# Shaping a nanobody against a phosphoadenosine phosphosulphate reductase domain

Our target is a bacterial phosphoadenosine phosphosulphate reductase domain-containing protein.

Target sequence: MSIIDEALNDLSKARSISAKALVAYSGGKDSLVVTDLAVRSFESVEGFFMYLVPGLECVERQLEEGRKWFGIKIRLYPHWIAAKYVREGVYCNDWHGNNDLPEWKLNDIYALAMQEAKIPFILTGAKRADSGWRRRFMTTNYKEAVRNPIAGWHKYDVLAYLRARHIPEPPSSGKSATGIDLSTPSLLWLHDTYPDDFKRLCEYFPFAEAVVWRRKFYGI

Starting nanobody, numbered sequentially rather than by an antibody scheme: QVQLVESGGGLVQPGGSLRLSCAASGFTIRQYDMGWYRQAPGKQRELVARFINKARTDYADSVKGRFTISGDNAKNTVYLQMNSLKPEDTAVYYCNADDAFGPLRGEEDSYWGQGTQVTVSS

Predicted structure:
């Protein structure tokens, strides 16, 4: 049985629970594969995307391309890591004495997304081959609501899929609008490519501008 | 026992409409790239419309705006609604199914129906 047939078989089992699918749509290559498989396996598919900063135009544009390409709705939720960054003062003031900031976790977002979509599970693009030590022991075992139909795939299987299905491969170098994080390369890319979006990011993380300032004064 | 059966062809006046149907058996159309092709006498078979899903449809320039391809997964059937028909649309219309995942299995199976004649004349 091919890895394609294994993935389709897993999705057929999920379809017996719900004719609708909900995909964790990150915009990366793995999520595109799972989205395409889901569109070919379910009566309807919805996605959700977790944003670091709301309202970035480059992100909205890339998500709209995905909505059109797959014919799906993609709902937006805050990324769980954003609350951690604020609590720890990453490029922002930590708010002294505000230990009441909510601890926002991945499973909280999953629960909200499932509730709003009325779909009792989430499909993710997680693969064992992605993983550091801990993730190498991930199986296709489904926690109550998380299903990983391509868990056994390697990067070359994902790329071969995208090529065979004529799905444009997303940028892999950390220069993807949907992959924006607070790393120096990502921030500089955003500043150089979408300066208005960088300005908006700095409304949430004011000290992120320091990476631009350091490049200007130290020359890289 | 894969089978594609076209129906709905016929004789129609210019400006008229026809709806072609392609009923599939032996496979699920959701996992196939379905299409309509046509072949006029003395010409090569050409793509008319391709249906991947509700969001991914392609049309030949000559039919864009006049023809609409759609699918009904529950009936395992693909349709071609043809409006504002012209004499140039006269051809045998063929339903086609390409396995969306066949190349990934090392298989490139393409299935064709028998064809249905569409004739547009006064």
């Amino acid at each position: 049985m091919s890895i394609i047939d294994e993935a389709l078989n897993d999705l057929s089992k999920a379809r017996s629970i719900s004719a609708k699918a909900l995909v964790a749509y990150s915009g990366g290559k793995d999520s595109l594969v799972v989205t395409d498989l889901a569109v070919r396996s379910f009566e309807s598919v919805e996605g959700f995307f977790m944003y670091l900063v709301p309202g970035l135009e480059c992100v909205e544009r890339q998500l709209e391309e995905g909505r059109k390409w797959f014919g799906i709705k993609i709902r937006l939720y805050p990324h769980w890591i954003a609350a951690k960054y604020v609590r720890e003062g990453v490029y922002c003031n930590d708010w002294h004495g505000n230990n009441d900031l909510p601890e926002w976790k991945l499973n909280d977002i999953y629960a909200l997304a499932m509730q709003e979509a009325k779909i009792p599970f989430i499909l993710t693009g997680a693969k064992r081959a992605d993983s550091g030590w801990r993730r190498r022991f991930m199986t296709t075992n489904y926690k109550e609501a998380v299903r990983n139909p391509i868990a056994g795939w390697h990067k070359y299987d994902v790329l071969a899929y995208l090529r065979a299905r004529h799905i444009p491969e997303p940028p892999s170098s950390g220069k993807s609008a949907t992959g924006i994080d607070l790393s120096t390369p990502s921030l500089l890319w955003l500043h150089d490519t979408y300066p208005d979006d960088f300005k908006r990011l700095c409304e949430y993380f004011p000290f992120a501008e320091a990476v631009v300032w350091r490049r200007k004064f130290y020359g890289i | 026992q894969v089978q594609l059966v076209e129906s709905g062809g016929g004789l129609v006046q210019p400006g008229g409409s026809l709806r072609l149907s392609c009923a599939a058996s032996g496979f699920t159309i959701r996992q196939y790239d379905m299409g309509w092709y046509r072949q006029a006498p003395g010409k090569q078979r050409e793509l008319v419309a391709r249906f991947i899903n509700k969001a991914r449809t392609d049309y030949a320039d000559s039919v864009k705006g006049r023809f609409t391809i759609s699918g009904d997964n529950a009936k395992n059937t693909v349709y071609l609604q043809m409006n504002s028909l012209k004499p140039e649309d006269t051809a045998v219309y063929y339903c086609n199914a390409d396995d969306a995942f066949g190349p990934l299995r090392g298989e490139e199976d393409s299935y064709w129906g028998q064809g249905t004649q569409v004739t547009v004349s006064s």

All structures and binding effects here are predictions, so experiments might tell a different story.

## 1. Q31→Y and L104→Q

If we test the nanobody replacements Q31→Y and L104→Q, this candidate is expected to finish far behind the baseline, our best design so far. Q31, in the CDR1 loop, only brushes target L8, R40 and S41, while L104, in CDR3, rests against target I4, Y161 and A164. The variant cannot be placed reliably on the target. Polar glutamine may suit that hydrophobic patch poorly, but we cannot separate the two replacements.

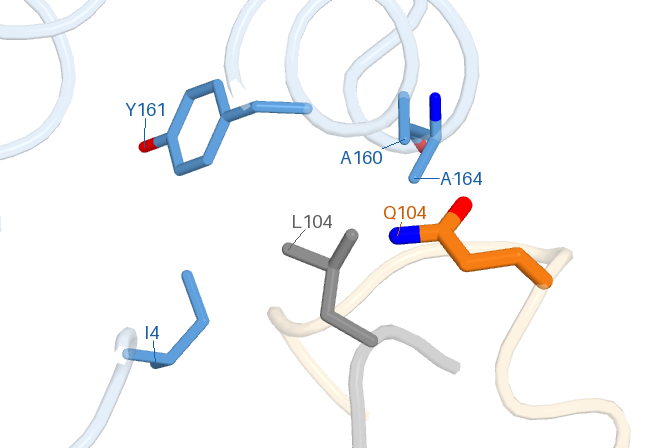
L104→Q overlaid on the earlier pose, with the old side chain gray, the new one orange, and target I4, A160, Y161 and A164 blue. These views use one predicted model apiece and draw its polar contacts as dashes; the text follows the consensus of the predictions, so the two can differ.

## 2. R56→I

Predicted affinity for the R56→I candidate drops sharply. In the baseline, this CDR2 arginine lies against target W69; with isoleucine, no convincing complex emerges. Arginine can lay its flat, charged tip over an aromatic ring, and a short, branched side chain probably cannot take over that job.

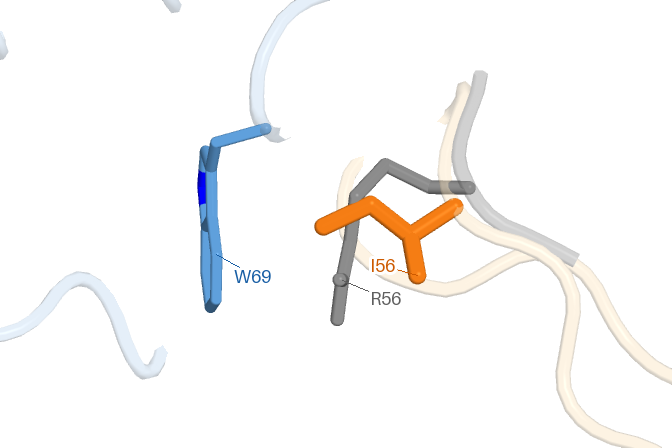
R56→I overlaid on the earlier pose, beside target W69.

## 3. Y32→R and D33→T

Y32→R with D33→T: a much worse predicted binder. In CDR1, Y32 makes a backbone hydrogen bond to target R40, and D33 forms salt bridges with target R40 and R165. The candidate has no dependable binding geometry. Removing a negative charge and adding a positive one beside those arginines is a plausible cause.

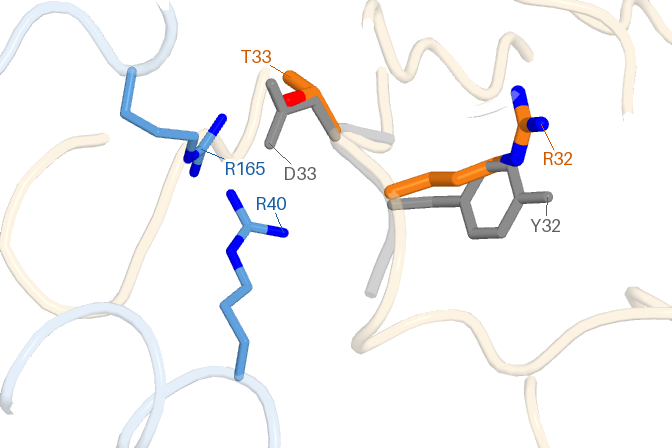
Y32→R and D33→T overlaid on the earlier pose, with target R40 and R165.

## 4. L104→E

Versus the baseline, the L104→E candidate is predicted to be by far the weaker binder. Leucine's fit against target I4, Y161 and A164 gives way to an uncertain placement. This time position 104 changes alone, and we can infer that the patch favors a hydrophobic partner over a carboxylate, which is costly to take out of water.

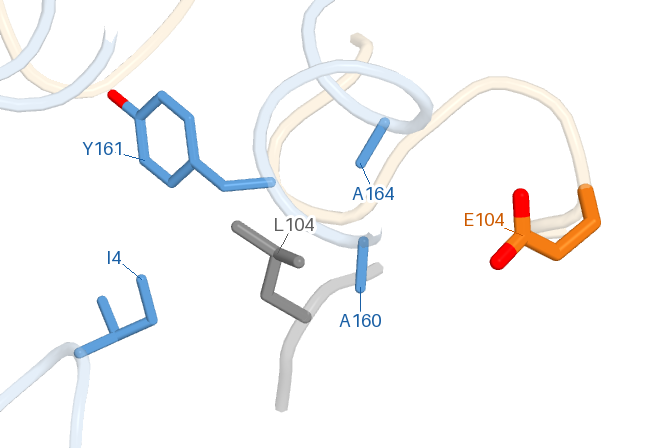
L104→E overlaid on the earlier pose, with target I4, A160, Y161 and A164.

## 5. E108→S and D109→N

We evaluate E108→S with D109→N, and the pair helps predicted binding. Neither CDR3 position holds a steady contact with the target, before or after. However, binder A100 gains a backbone hydrogen bond to target R165. Removing the negative charges may let the loop settle differently, though the contacts offer no direct explanation. Both replacements enter the baseline.

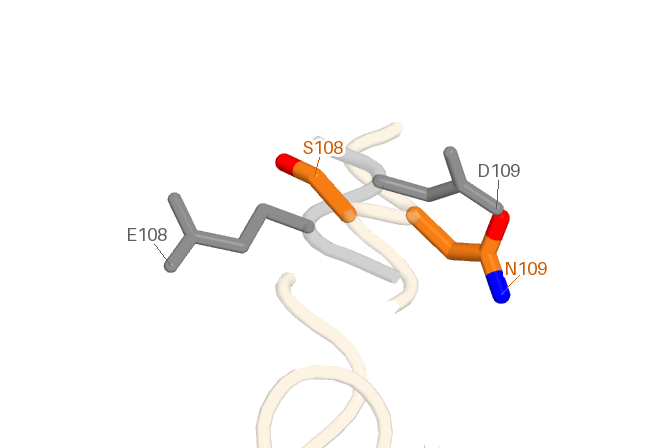
E108→S and D109→N, with no target residue near enough to draw.

## 6. D33→T and A55→G

Modelled binding after D33→T and A55→G: greatly reduced. Threonine cannot keep binder D33's salt bridges to target R40 and R165. Glycine may loosen CDR2, where A55 grazes target K68, W69, F70 and G71. We have no trustworthy complex to inspect. D33→T now appears in two severe losses, though never alone.

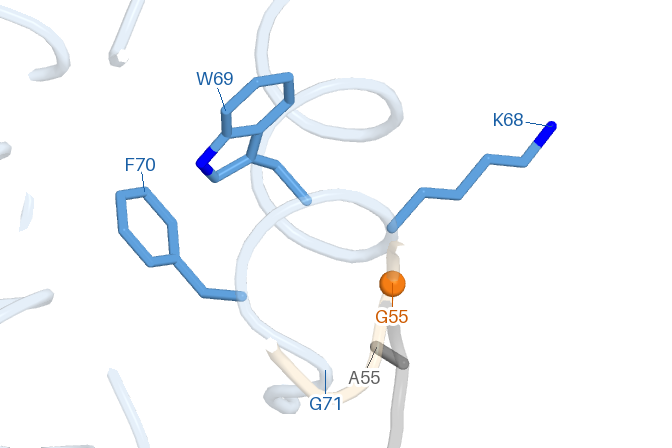
A55→G overlaid on the earlier pose, with target K68, W69, F70 and G71.

## 7. A55→D

If A55→D is tested, we expect it to come out behind the baseline. Aspartate sits against target G71, which alanine only skims. Binder Q31 also settles against target R40, and binder N53 hydrogen bonds to the backbone of target W69.

But the binder loses D33's salt bridge to target R165, R56's contact with target W69, and R105's with target I4. Those losses seem to outweigh the gains, so alanine stays.

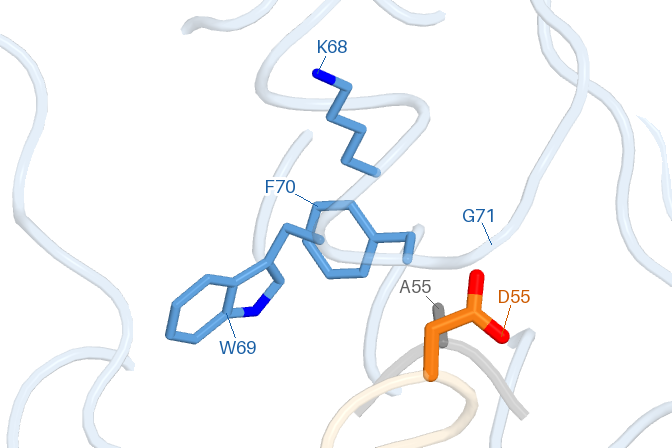
A55→D beside target K68, W69, F70 and G71.

## 8. Y32→G and A55→G

Predicted affinity for the candidate with Y32→G and A55→G falls steeply. In the baseline, binder Y32 makes its backbone hydrogen bond to target R40, and binder A55 lies lightly along target K68 through G71. The variant finds no reliable position. Glycine can still form backbone bonds, so added flexibility or the missing tyrosine ring may be responsible.

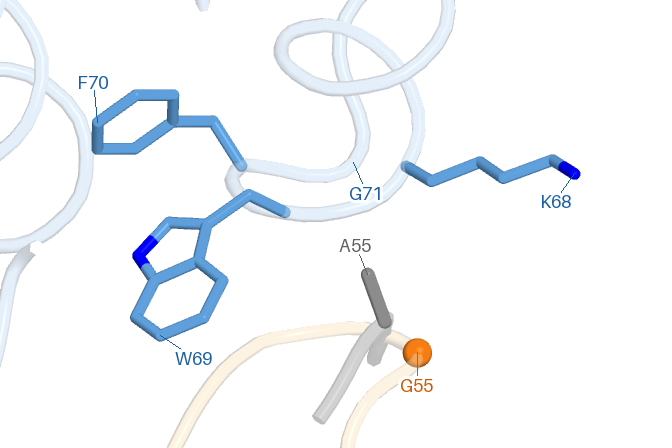
A55→G superimposed on the earlier pose, near target K68, W69, F70 and G71.

## 9. A100→Q and L104→V

A100→Q with L104→V: a far poorer binder, by prediction. Binder A100 supplies the backbone bond to target R165, and binder L104 covers target I4, Y161 and A164. The new complex is too uncertain to read. Glutamine might crowd the loop, or valine, although hydrophobic, might be too short.

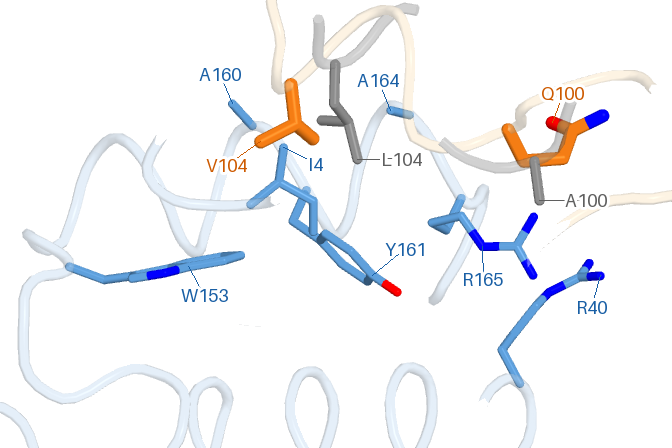
A100→Q and L104→V overlaid on the earlier pose, with target I4, R40, W153, A160, Y161, A164 and R165.

## 10. A100→N

Against the baseline, A100→N is computed to give the weaker binder. The backbone bond to target R165 disappears, and asparagine merely grazes target A164. Backbone bonds to target R40 shift from binder R30 and Y32 to binder Q31 and D99. Binder L104 reaches target W153, but binder F101 leaves target L37. The larger side chain appears to shift the interface, and we keep alanine.

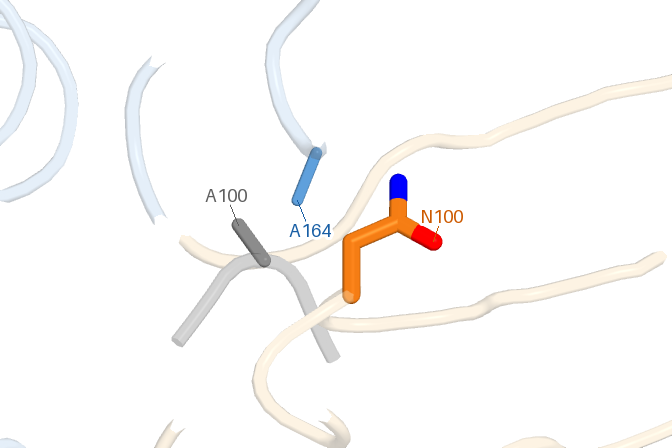
A100→N beside target A164, with the old binder overlaid on the new pose.

## 11. F101→Y

We evaluate F101→Y, which neither clearly helps nor hurts predicted binding. Either ring at this CDR3 position nestles among target I4, L8, L37, R40 and Y161. Binder L104 gains contact with target A160, while binder R105 loses target I4. The site seems to tolerate the hydroxyl without rewarding it, so phenylalanine remains.

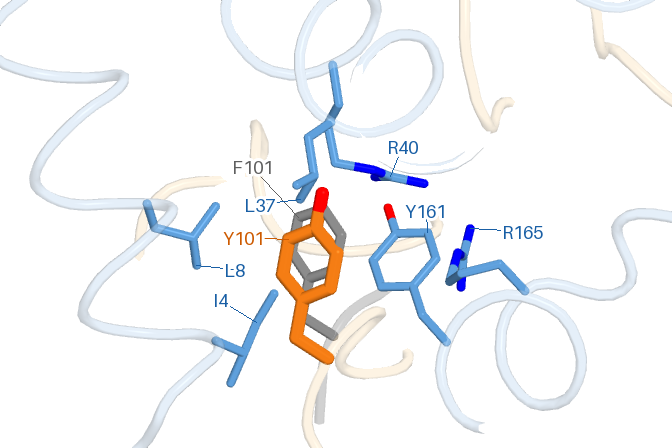
F101→Y among target I4, L8, L37, R40, Y161 and R165.

## 12. Q31→W

Binding to the target after Q31→W: improved, as a prediction. Where glutamine makes glancing contact, tryptophan presses against target R40 and S41, probably because its broad ring covers more surface.

Binder R30 gains a hydrogen bond to the backbone of target R40, and binder N53 and A55 meet target V39 and F70, respectively. Binder R30 gives up packing against target S41, as does binder R105 against target I4. W31 joins the baseline.

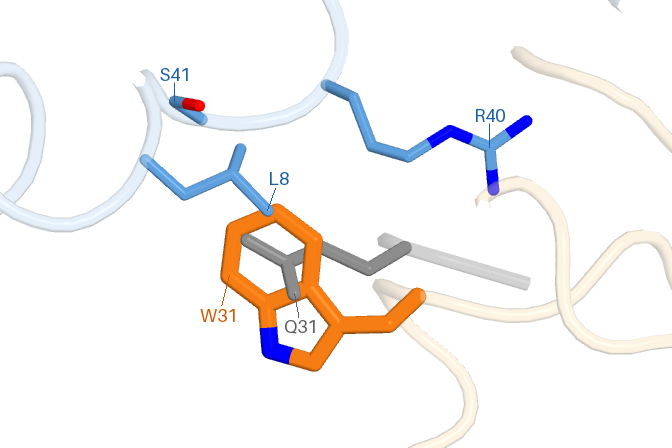
Q31→W beside target L8, R40 and S41.

## 13. I52→L and A55→V

If I52→L and A55→V are tested together, they are predicted to trail the baseline. Binder position 52 stays at the fringe of target R40 and R165. Valine keeps alanine's contact with target F70 and adds target G71. Meanwhile, binder N53 trades its packing against target V39 for a hydrogen bond to the backbone of target W69. That bond also appears with A55→D, suggesting that bulk at 55 displaces CDR2, although I52→L may contribute. We keep neither.

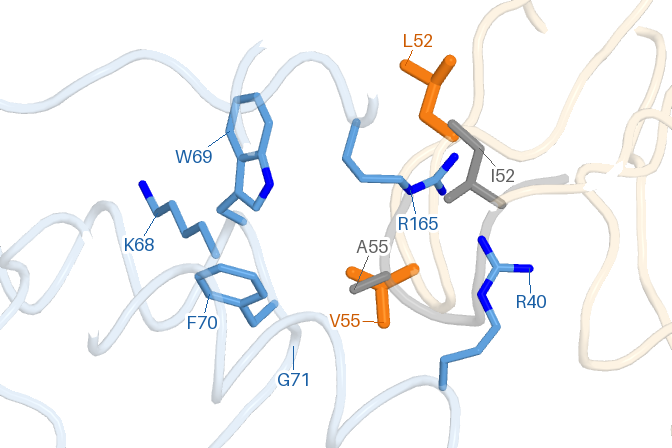
I52→L and A55→V with target R40, K68, W69, F70, G71 and R165.

## 14. R30→W and L104→I

Predicted affinity with R30→W and L104→I goes down a long way. Binder R30 sits near the like charge of target R15, but it lies against and hydrogen bonds to target R40, and forms a salt bridge with target E43. Tryptophan removes that charge, while isoleucine changes the shape offered to target I4, Y161 and A164. No credible arrangement emerges, and either replacement could be the cause.

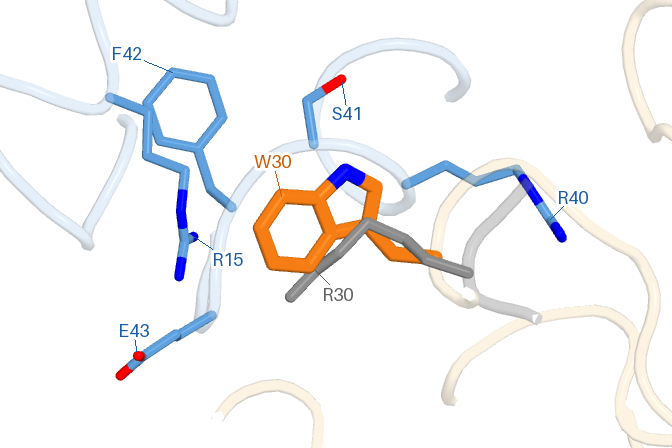
R30→W overlaid on the earlier pose, with target R15, R40, S41, F42 and E43.

## 15. N53→T

N53→T: a better predicted binder. Both side chains at this CDR2 position rest against target V39, so the contacts alone do not explain the gain. Threonine's methyl group may suit valine better than asparagine's amide does. We carry it forward.

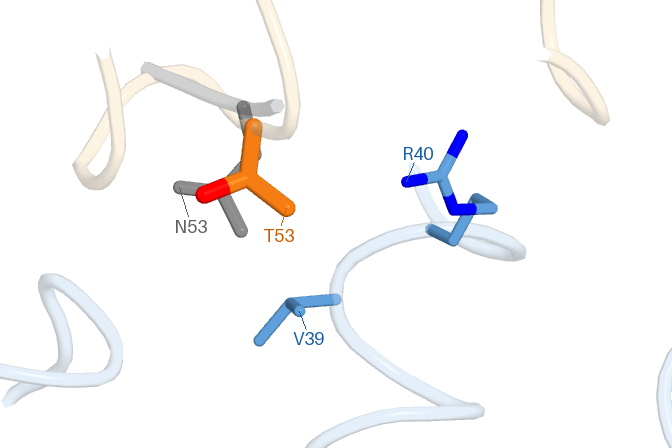
N53→T beside target V39 and R40.

## What this target wants

The best design carries Q31→W, N53→T, E108→S and D109→N, and is predicted to bind far better than the start.

Final sequence: QVQLVESGGGLVQPGGSLRLSCAASGFTIRWYDMGWYRQAPGKQRELVARFITKARTDYADSVKGRFTISGDNAKNTVYLQMNSLKPEDTAVYYCNADDAFGPLRGESNSYWGQGTQVTVSS

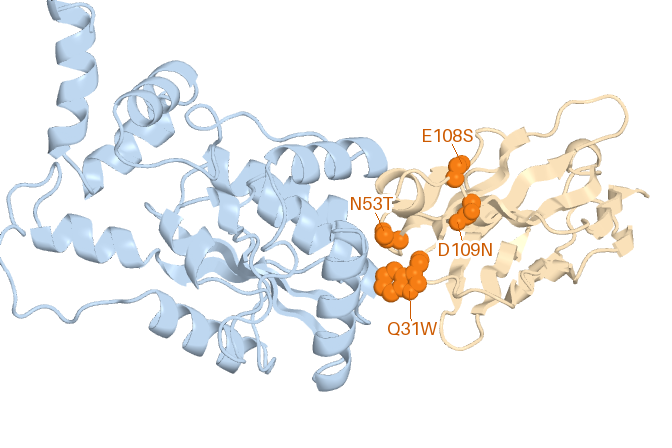
The final complex, with the target pale blue, the binder pale orange, and side chains that differ from the start as orange spheres.

The predictions favor a binder organized around target R40 and R165. In CDR1, that means hydrogen bonds from R30 and Y32, a broad ring at 31, and an acidic residue at 33 to pair with both target arginines. In CDR2, they favor threonine at 53 against target V39, a small alanine at 55 against target F70, and arginine at 56 against target W69.

In CDR3, they favor alanine at 100, phenylalanine or tyrosine at 101, and leucine at 104, with the latter two positions covering the hydrophobic surface around target I4 and Y161. Binder R105, never varied, keeps a salt bridge to target D5, and neutral residues at 108 and 109 help as a pair.

The predictions argue against an acid at binder position 55 or 104, isoleucine at 56, and asparagine at 100. Glycine at 32 or 55 and loss of charge at 30 or 33 also look risky, although that evidence comes only from paired replacements.